Engineer: Which surface of the target, a cytochrome P460 domain-containing protein from Alphaproteobacteria, does this 90-residue minibinder cover?

Target: MEELQKAYGKSGSDIAASYQSWRLYSKVPYVSFTHGERYVTNYANAAAKAYGAYESSGVMPEGATLAKDSFSVTAAGQVSIGPLFIMEKMGAGFAAETNDWRYSMIMPNGAVFGVTGGKGSDNVQFCADCHMATDTDSMFFLPEEYRVK

Starting binder: GKKNERLYLFGFRKKNGKPSLDYSEGVNKMTKEEVLEFADYVIKNYGKETRAYKDALKIKKKVIEKSKLSPFDIMFIFFKMLDIYEEYIR

A model of the two together, with the target as the first chain:
Amino acid sequence: MEELQKAYGKSGSDIAASYQSWRLYSKVPYVSFTHGERYVTNYANAAAKAYGAYESSGVMPEGATLAKDSFSVTAAGQVSIGPLFIMEKMGAGFAAETNDWRYSMIMPNGAVFGVTGGKGSDNVQFCADCHMATDTDSMFFLPEEYRVK
Amino acid sequence: GKKNERLYLFGFRKKNGKPSLDYSEGVNKMTKEEVLEFADYVIKNYGKETRAYKDALKIKKKVIEKSKLSPFDIMFIFFKMLDIYEEYIR
């Protein structure tokens, strides 16, 4: 896990520097079919504490931030670092088409792939396109067997 | 005539005959033709039993058979190209 935070830290992102200190909502790294069949781990900051109610979380308040890091294991048994996926609830009116979520993605080399409403916004639009299909404030939730209570 | 649709993926070029992907937000995104070129390179250069070969076939099928890629299709192509590139090509 230190390798992941070090890689993402090359971006200069405050979220990349701090997300591993947030509350962990997955018991173990688990394979996510919606994020490339990679191992992922789910974190959420204090403002997002309602995430622990999962499908009953309601609408997240401004400042709520969800972070999902990722990695795969090569045939040689080596860890291959994947993207860091970030959803940050912005103030009301930020973007109705994303339920006011700002999406961003930090690549394993530290590059910021794109930010909703910012540089490379089109690069991350597909994140919102999938997430807006939910009725749970654009949030998908990890399988029940991996959830922290 | 219509141009190839640009996918919201990586920058693409060839370096020493091999695909080279660029993750920067400011580069021109790959066209369908460039995604197919990536997939064809993988199919030609890696064995049928590898995950890279199998995933390249799936990428190619999605790009050829669909007039419009869903967000799920885009996610599949994005992540599989990333995995193939980082594990086999880079």

Analyst: It covers a patch of methionines and phenylalanines, M105, M107, F85, F113 and F126, beside a more polar loop running from T34 to R38. The binder's third helix lies across both, with further contacts from its first strand and a loop. All the structures here are computed, as are the outcomes judged from their interfaces; nothing is measured. Each mutant is compared with the template, the best design so far.

Engineer: What does Y23R+P71D do?

Analyst: The binder's loop residue Y23 rests on target M107, and P71 in the third helix meets target D129. Predicted affinity decreases sharply. The mutant has no reliable placement, but arginine may suit the methionine poorly, and aspartate may repel D129.

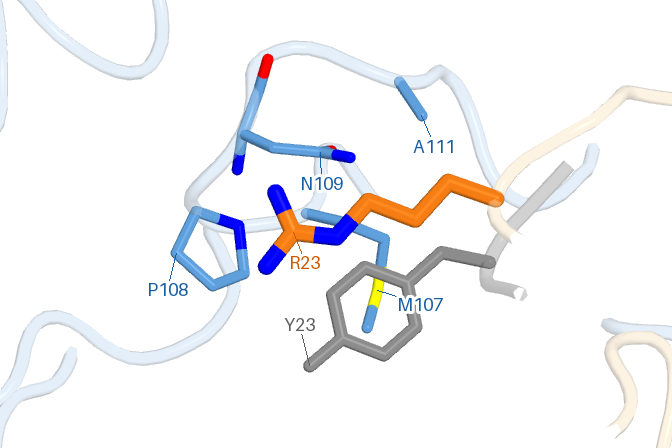
Y23R is overlaid on the template's pose by target M107, P108, N109 and A111, with the old side chain gray, the new orange and target residues blue. Only one of the repeated predictions is pictured each time, with dashes for its possible hydrogen bonds; the description keeps to bonds found in a majority of the models.

Engineer: And F78S+F79N, in the third helix?

Analyst: F78 lies against target M105, M107 and F113, and F79 against target H35, G36 and F85. This mutant ranks far lower, and how it would sit is uncertain. Small polar side chains probably leave that hydrophobic surface uncovered.

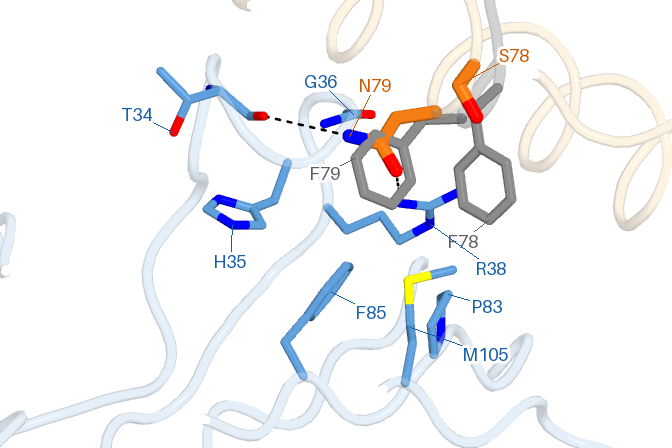
F78S and F79N appear with target H35, G36, F85 and M105.

Engineer: How about Y8F+L82Q?

Analyst: Y8 in the first strand touches target D122, while L82 in the third helix sits on target P83 and M107. The mutant is expected to be a weaker binder. No dependable pose emerges, though glutamine's amide seems a poor match for those nonpolar partners.

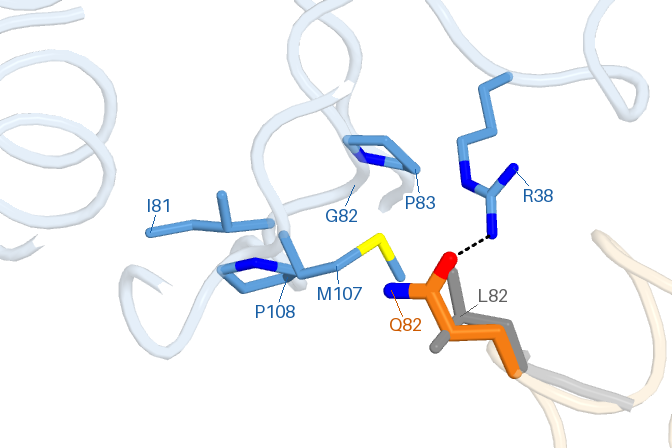
L82Q is shown near target R38, P83, M107 and P108.

Engineer: What happens with E25Y+M75H+E87Q?

Analyst: Loop residue E25 contacts target K119. In the third helix, M75 reaches target T34, F126 and C130, and E87 meets target T74. Predicted affinity decreases. With the modelled complex uncertain and separate sites altered together, the cause stays open.

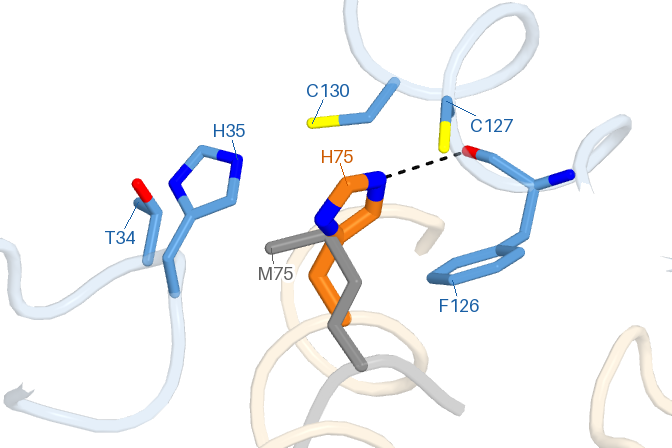
M75H is drawn among target T34, H35, F126 and C130.

Engineer: And V42I+M75F?

Analyst: V42, in the first helix, makes no regular contact with the target, and M75 lies among target T34, F126 and C130. The pair ranks lower, without a trustworthy pose. A rigid ring may fit less well than flexible methionine, although V42I could also disturb the binder's own packing.

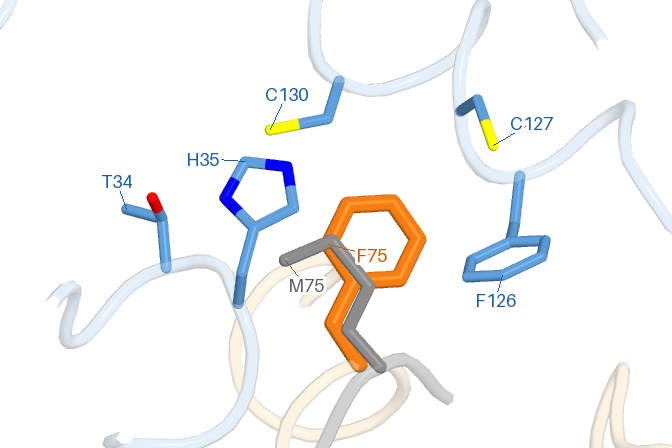
M75F appears beside target T34, H35, F126 and C130.

Engineer: What comes of L9Y+Y23A+P71H?

Analyst: L9 in the first strand grazes target F113, Y23 covers target M107, and P71 meets target D129. A much weaker binder is expected, and its position is unresolved. Losing the Y23 ring is a plausible cause, but bulkier residues at 9 and 71 could matter too.

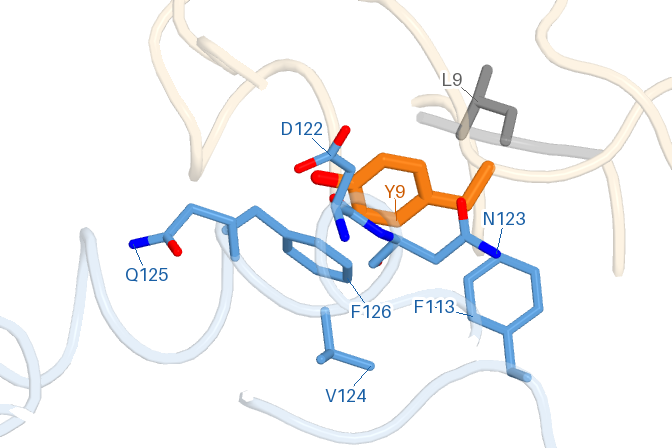
L9Y is overlaid on the template's pose near target F113, D122, N123 and F126.

Engineer: How does E34D+M75Q+D83A fare?

Analyst: The binder's E34, in the first helix, has no stable target partner. M75 touches target T34, F126 and C130, and D83 forms a salt bridge with target R38. Predicted affinity increases, and this becomes the template.

Q75 still lies against T34 and F126 and adds a hydrogen bond to the backbone of target H35, while A83 only brushes target G36 and R38. Glutamine plausibly suits this border between polar and nonpolar surfaces, having about methionine's reach with a polar tip, but its share isn't isolated. Other contacts shift too: binder F79 gains target M105, F78 leaves target M107, and binder D55 nears the like-charged target E37.

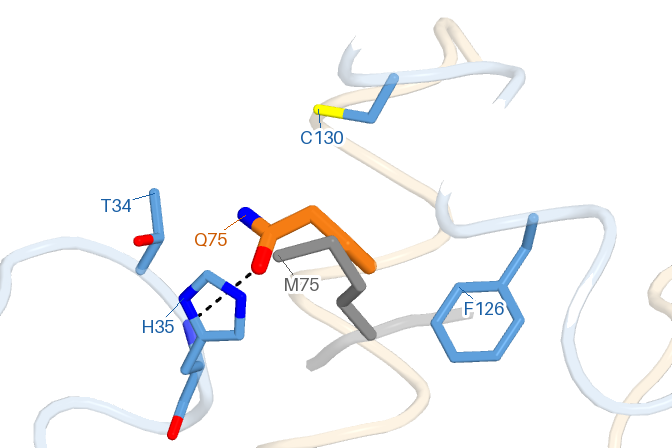
M75Q is shown with target T34, H35, F126 and C130.

Engineer: What about Y8F+G11P, in the first strand?

Analyst: Y8 now only skims target D122, N123 and F126, and G11 has no lasting contact. The mutant ranks higher, so both mutations carry forward. P11 takes over from binder F10 on target F113, L9 settles against target D122 and N123, and F8 has no steady partner. Proline probably offers the aromatic ring a nonpolar surface that glycine lacks. Y8F's presence here also hints that L82Q caused the earlier loss.

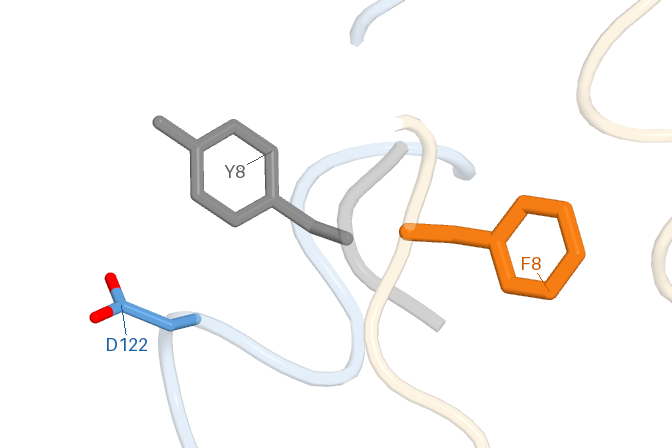
Y8F is drawn with target D122.

Engineer: And E86F+R90Q?

Analyst: E86 in the third helix forms a salt bridge with target R38, and the terminal R90 lightly touches target S80. This is expected to be a weaker binder. F86 finds target P83 and P108, Q90 has no regular contact, and Q75 loses its backbone hydrogen bond. The new packing apparently doesn't repay the lost polar interactions.

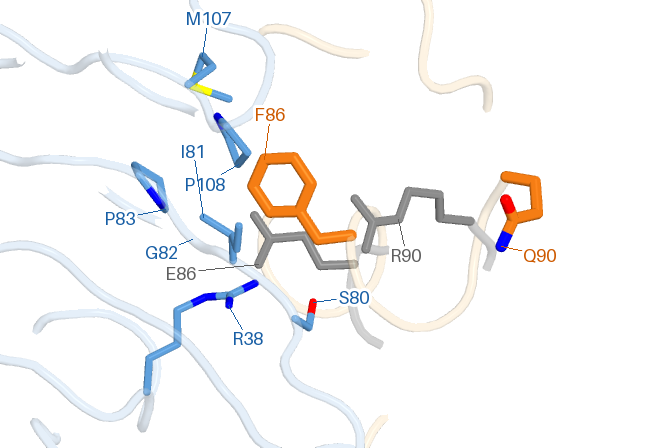
E86F and R90Q appear with target R38, S80, P83 and P108.

Engineer: What does V27S+I74S do?

Analyst: V27 in the second strand contacts target F113 and N123, and I74 in the third helix leans on target F126. There is a large decrease in predicted affinity. S27 hydrogen-bonds to N123, but S74 loses touch with the target. That bond seems a poor exchange for nonpolar cover on the phenylalanines.

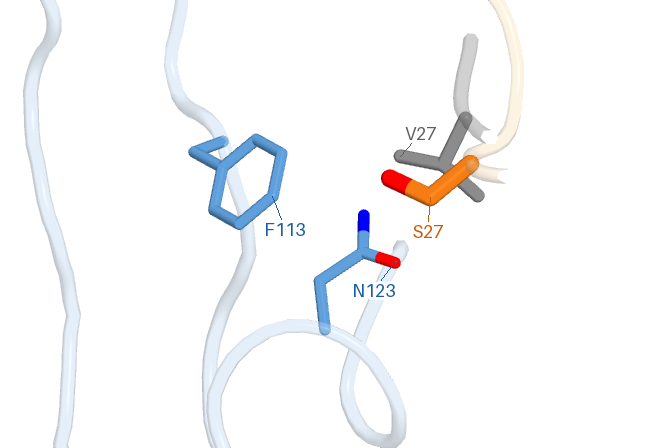
V27S is shown beside target F113 and N123.

Engineer: And V27Y+L82P+E87L?

Analyst: V27 meets target F113 and N123, and L82 meets target P83 and M107. E87 hydrogen-bonds to target S72 and rests against T74. The mutant ranks far lower and cannot be placed reliably. Proline may distort the helix, leucine cannot keep the hydrogen bond, and tyrosine may crowd its site.

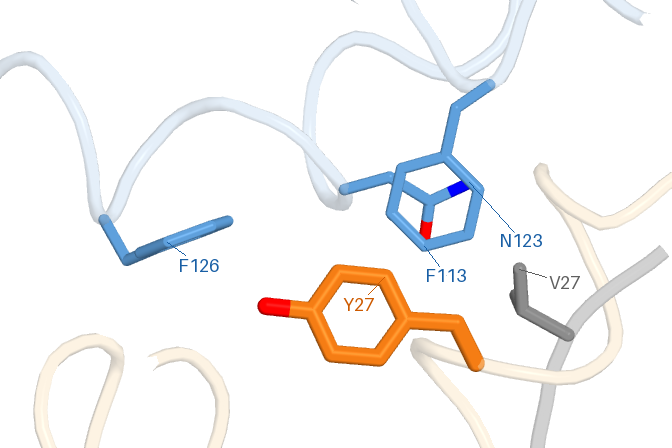
V27Y is drawn near target F113, N123 and F126.

Engineer: How about F12R+F72W?

Analyst: Loop residue F12 has no steady target contact, and F72 in the third helix just grazes target F33, T34 and C130. This mutant is expected to be a stronger binder and becomes the template. W72 packs against T34, while R12 stays free of the target. The larger ring may close a gap, though an indirect effect of R12 is possible.

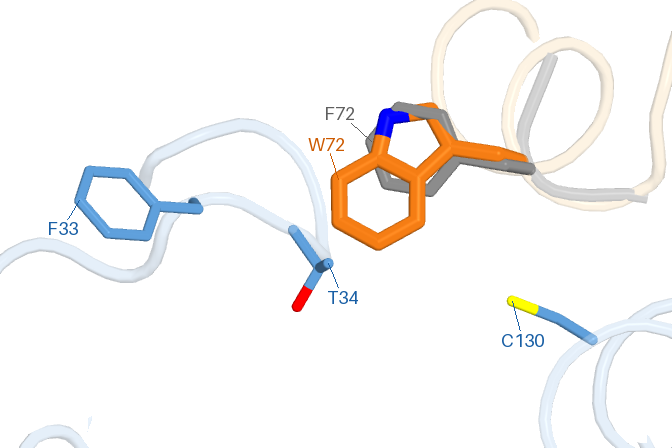
F72W appears with target F33, T34 and C130.

Engineer: What follows from Y23R+W72D?

Analyst: Y23 now spans target M107, P108 and N109, and W72 sits on target T34. Predicted affinity decreases steeply. R23 holds no contact, and D72 hardly reaches T34 and C130. Binder K58 gains a salt bridge to target E37, but I74 leaves target F126 and Q75 rearranges. Stripping away the aromatic packing probably loosens the interface.

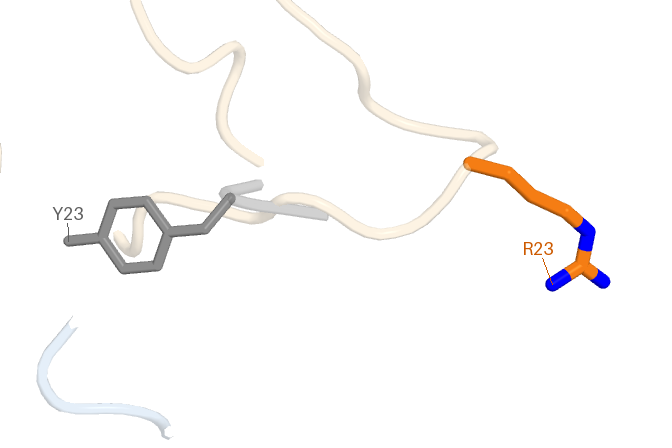
Y23R is shown with the template overlaid on the mutant's pose, with no target residue close enough to draw.

Engineer: And R51H+F78W+A83E?

Analyst: R51 in the second helix has no regular target partner, F78 contacts target M105, F113 and F126, and A83 brushes target R38. The result ranks much lower. W78 keeps the same partners, H51 gains none, and E83 only skims target G36, R38 and S72. The Q75 backbone hydrogen bond and E86 salt bridge both disappear, suggesting that added bulk nudges the helix out of position.

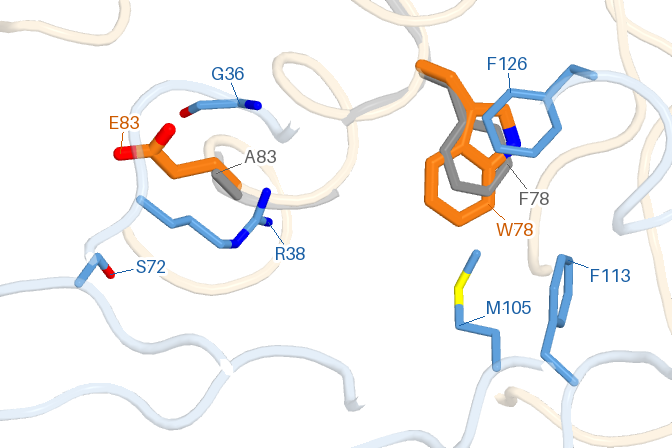
F78W and A83E are drawn with target R38, M105, F113 and F126.

Engineer: What about F78I+F79E+L82D?

Analyst: F78 covers target M105, F113 and F126; F79 covers target H35, F85, M105 and F126; and L82 covers target P83 and M107. A far weaker binder is expected, with no credible pose. Burying carboxylates on this largely nonpolar surface would likely cost them their water with little in return.

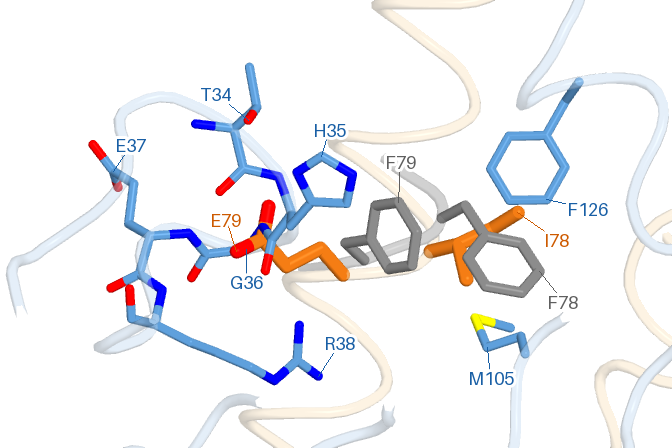
F78I and F79E are overlaid on the template's pose near target H35, R38, M105 and F126.

Engineer: How does R6N+F79Y+E87N compare?

Analyst: Loop residue R6 makes no lasting contact. F79 sits among target H35, F85, M105 and F126, and E87 engages target S72 and T74. The mutant ranks lower. Y79 retains its neighbours, N87 hydrogen-bonds to target S72 and S80, and N6 stays unengaged. W72 gains packing, but Q75 loses its backbone bond, I74 leaves F126, and F78 leaves M105. Accommodating the added hydroxyl may shift the helix, though E87N could too.

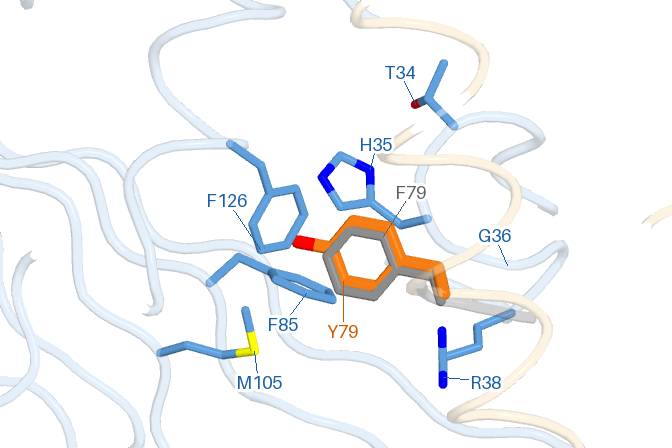
F79Y appears among target H35, F85, M105 and F126.

Engineer: And L9R+Q75R?

Analyst: L9 lies on target D122 and N123, while Q75 touches target T34 and F126 and bonds to the H35 backbone. Predicted affinity decreases greatly, and the binding geometry is uncertain. Arginine may be too long or too charged for the site at 75, but L9R could contribute.

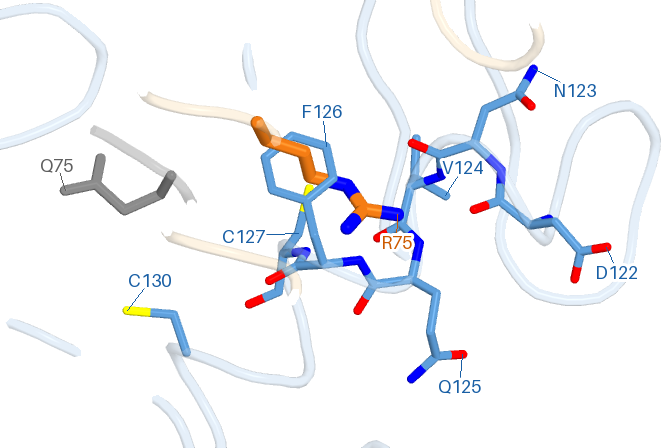
Q75R is overlaid on the template's pose near target D122, N123, F126 and C130.

Engineer: What does L9K+S24Y+V27Q do?

Analyst: L9 contacts target D122 and N123, loop residue S24 grazes target A111, and V27 rests on target F113. This one ranks far lower. K9 keeps N123 and, like Y24, touches F113, but Q27 disengages and Y23 loses target P108. The more polar newcomers may cover this surface less snugly than leucine and valine.

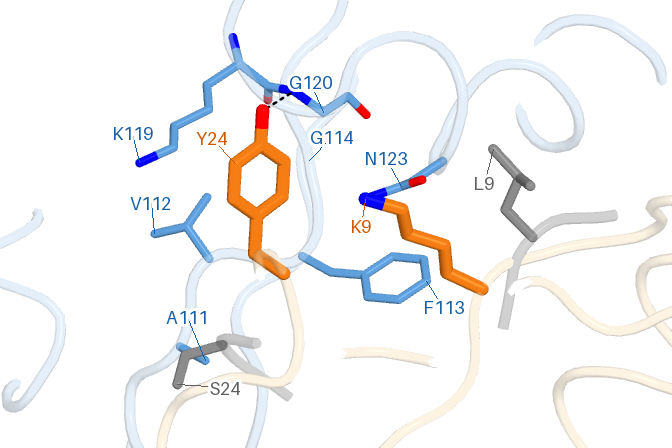
L9K and S24Y are shown with target A111, F113 and N123.

Engineer: Which design is best overall?

Analyst: The one carrying Y8F+G11P+F12R+E34D+F72W+M75Q+D83A. It ranks far higher than the start, and its interface is predicted with confidence.

Its sequence: GKKNERLFLFPRRKKNGKPSLDYSEGVNKMTKEDVLEFADYVIKNYGKETRAYKDALKIKKKVIEKSKLSPWDIQFIFFKMLAIYEEYIR

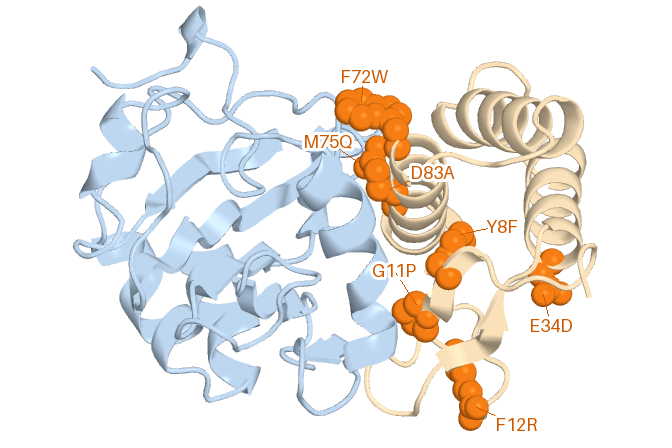
The whole complex shows the target in pale blue and the binder in pale orange, with side chains changed from the start as orange spheres.

Engineer: So what does this target want from a binder?

Analyst: The predictions favor a nonpolar helix face, with I74, F78, F79 and L82 over the target's methionines and phenylalanines. Beside it, they favor compact nonpolar residues at binder 11 and 27 against target F113, leucine at 9, and aromatic rings at 23 and 72 for target M107 and T34. Polar groups fit at the rim: binder Q75 to the target's H35 backbone, K80 to target E37, E86 to target R38, and E87 to target S72.

They disfavor charged or small polar residues on the nonpolar face, loss of the ring at 23, and proline at 82. Mutants with larger rings at 78 or 79, or with histidine, phenylalanine or arginine at 75, also rank lower. Because the mutations come in groups, each preference is an inference, but new contacts repeatedly fail to raise predicted affinity when they displace the central packing or the polar bonds around it.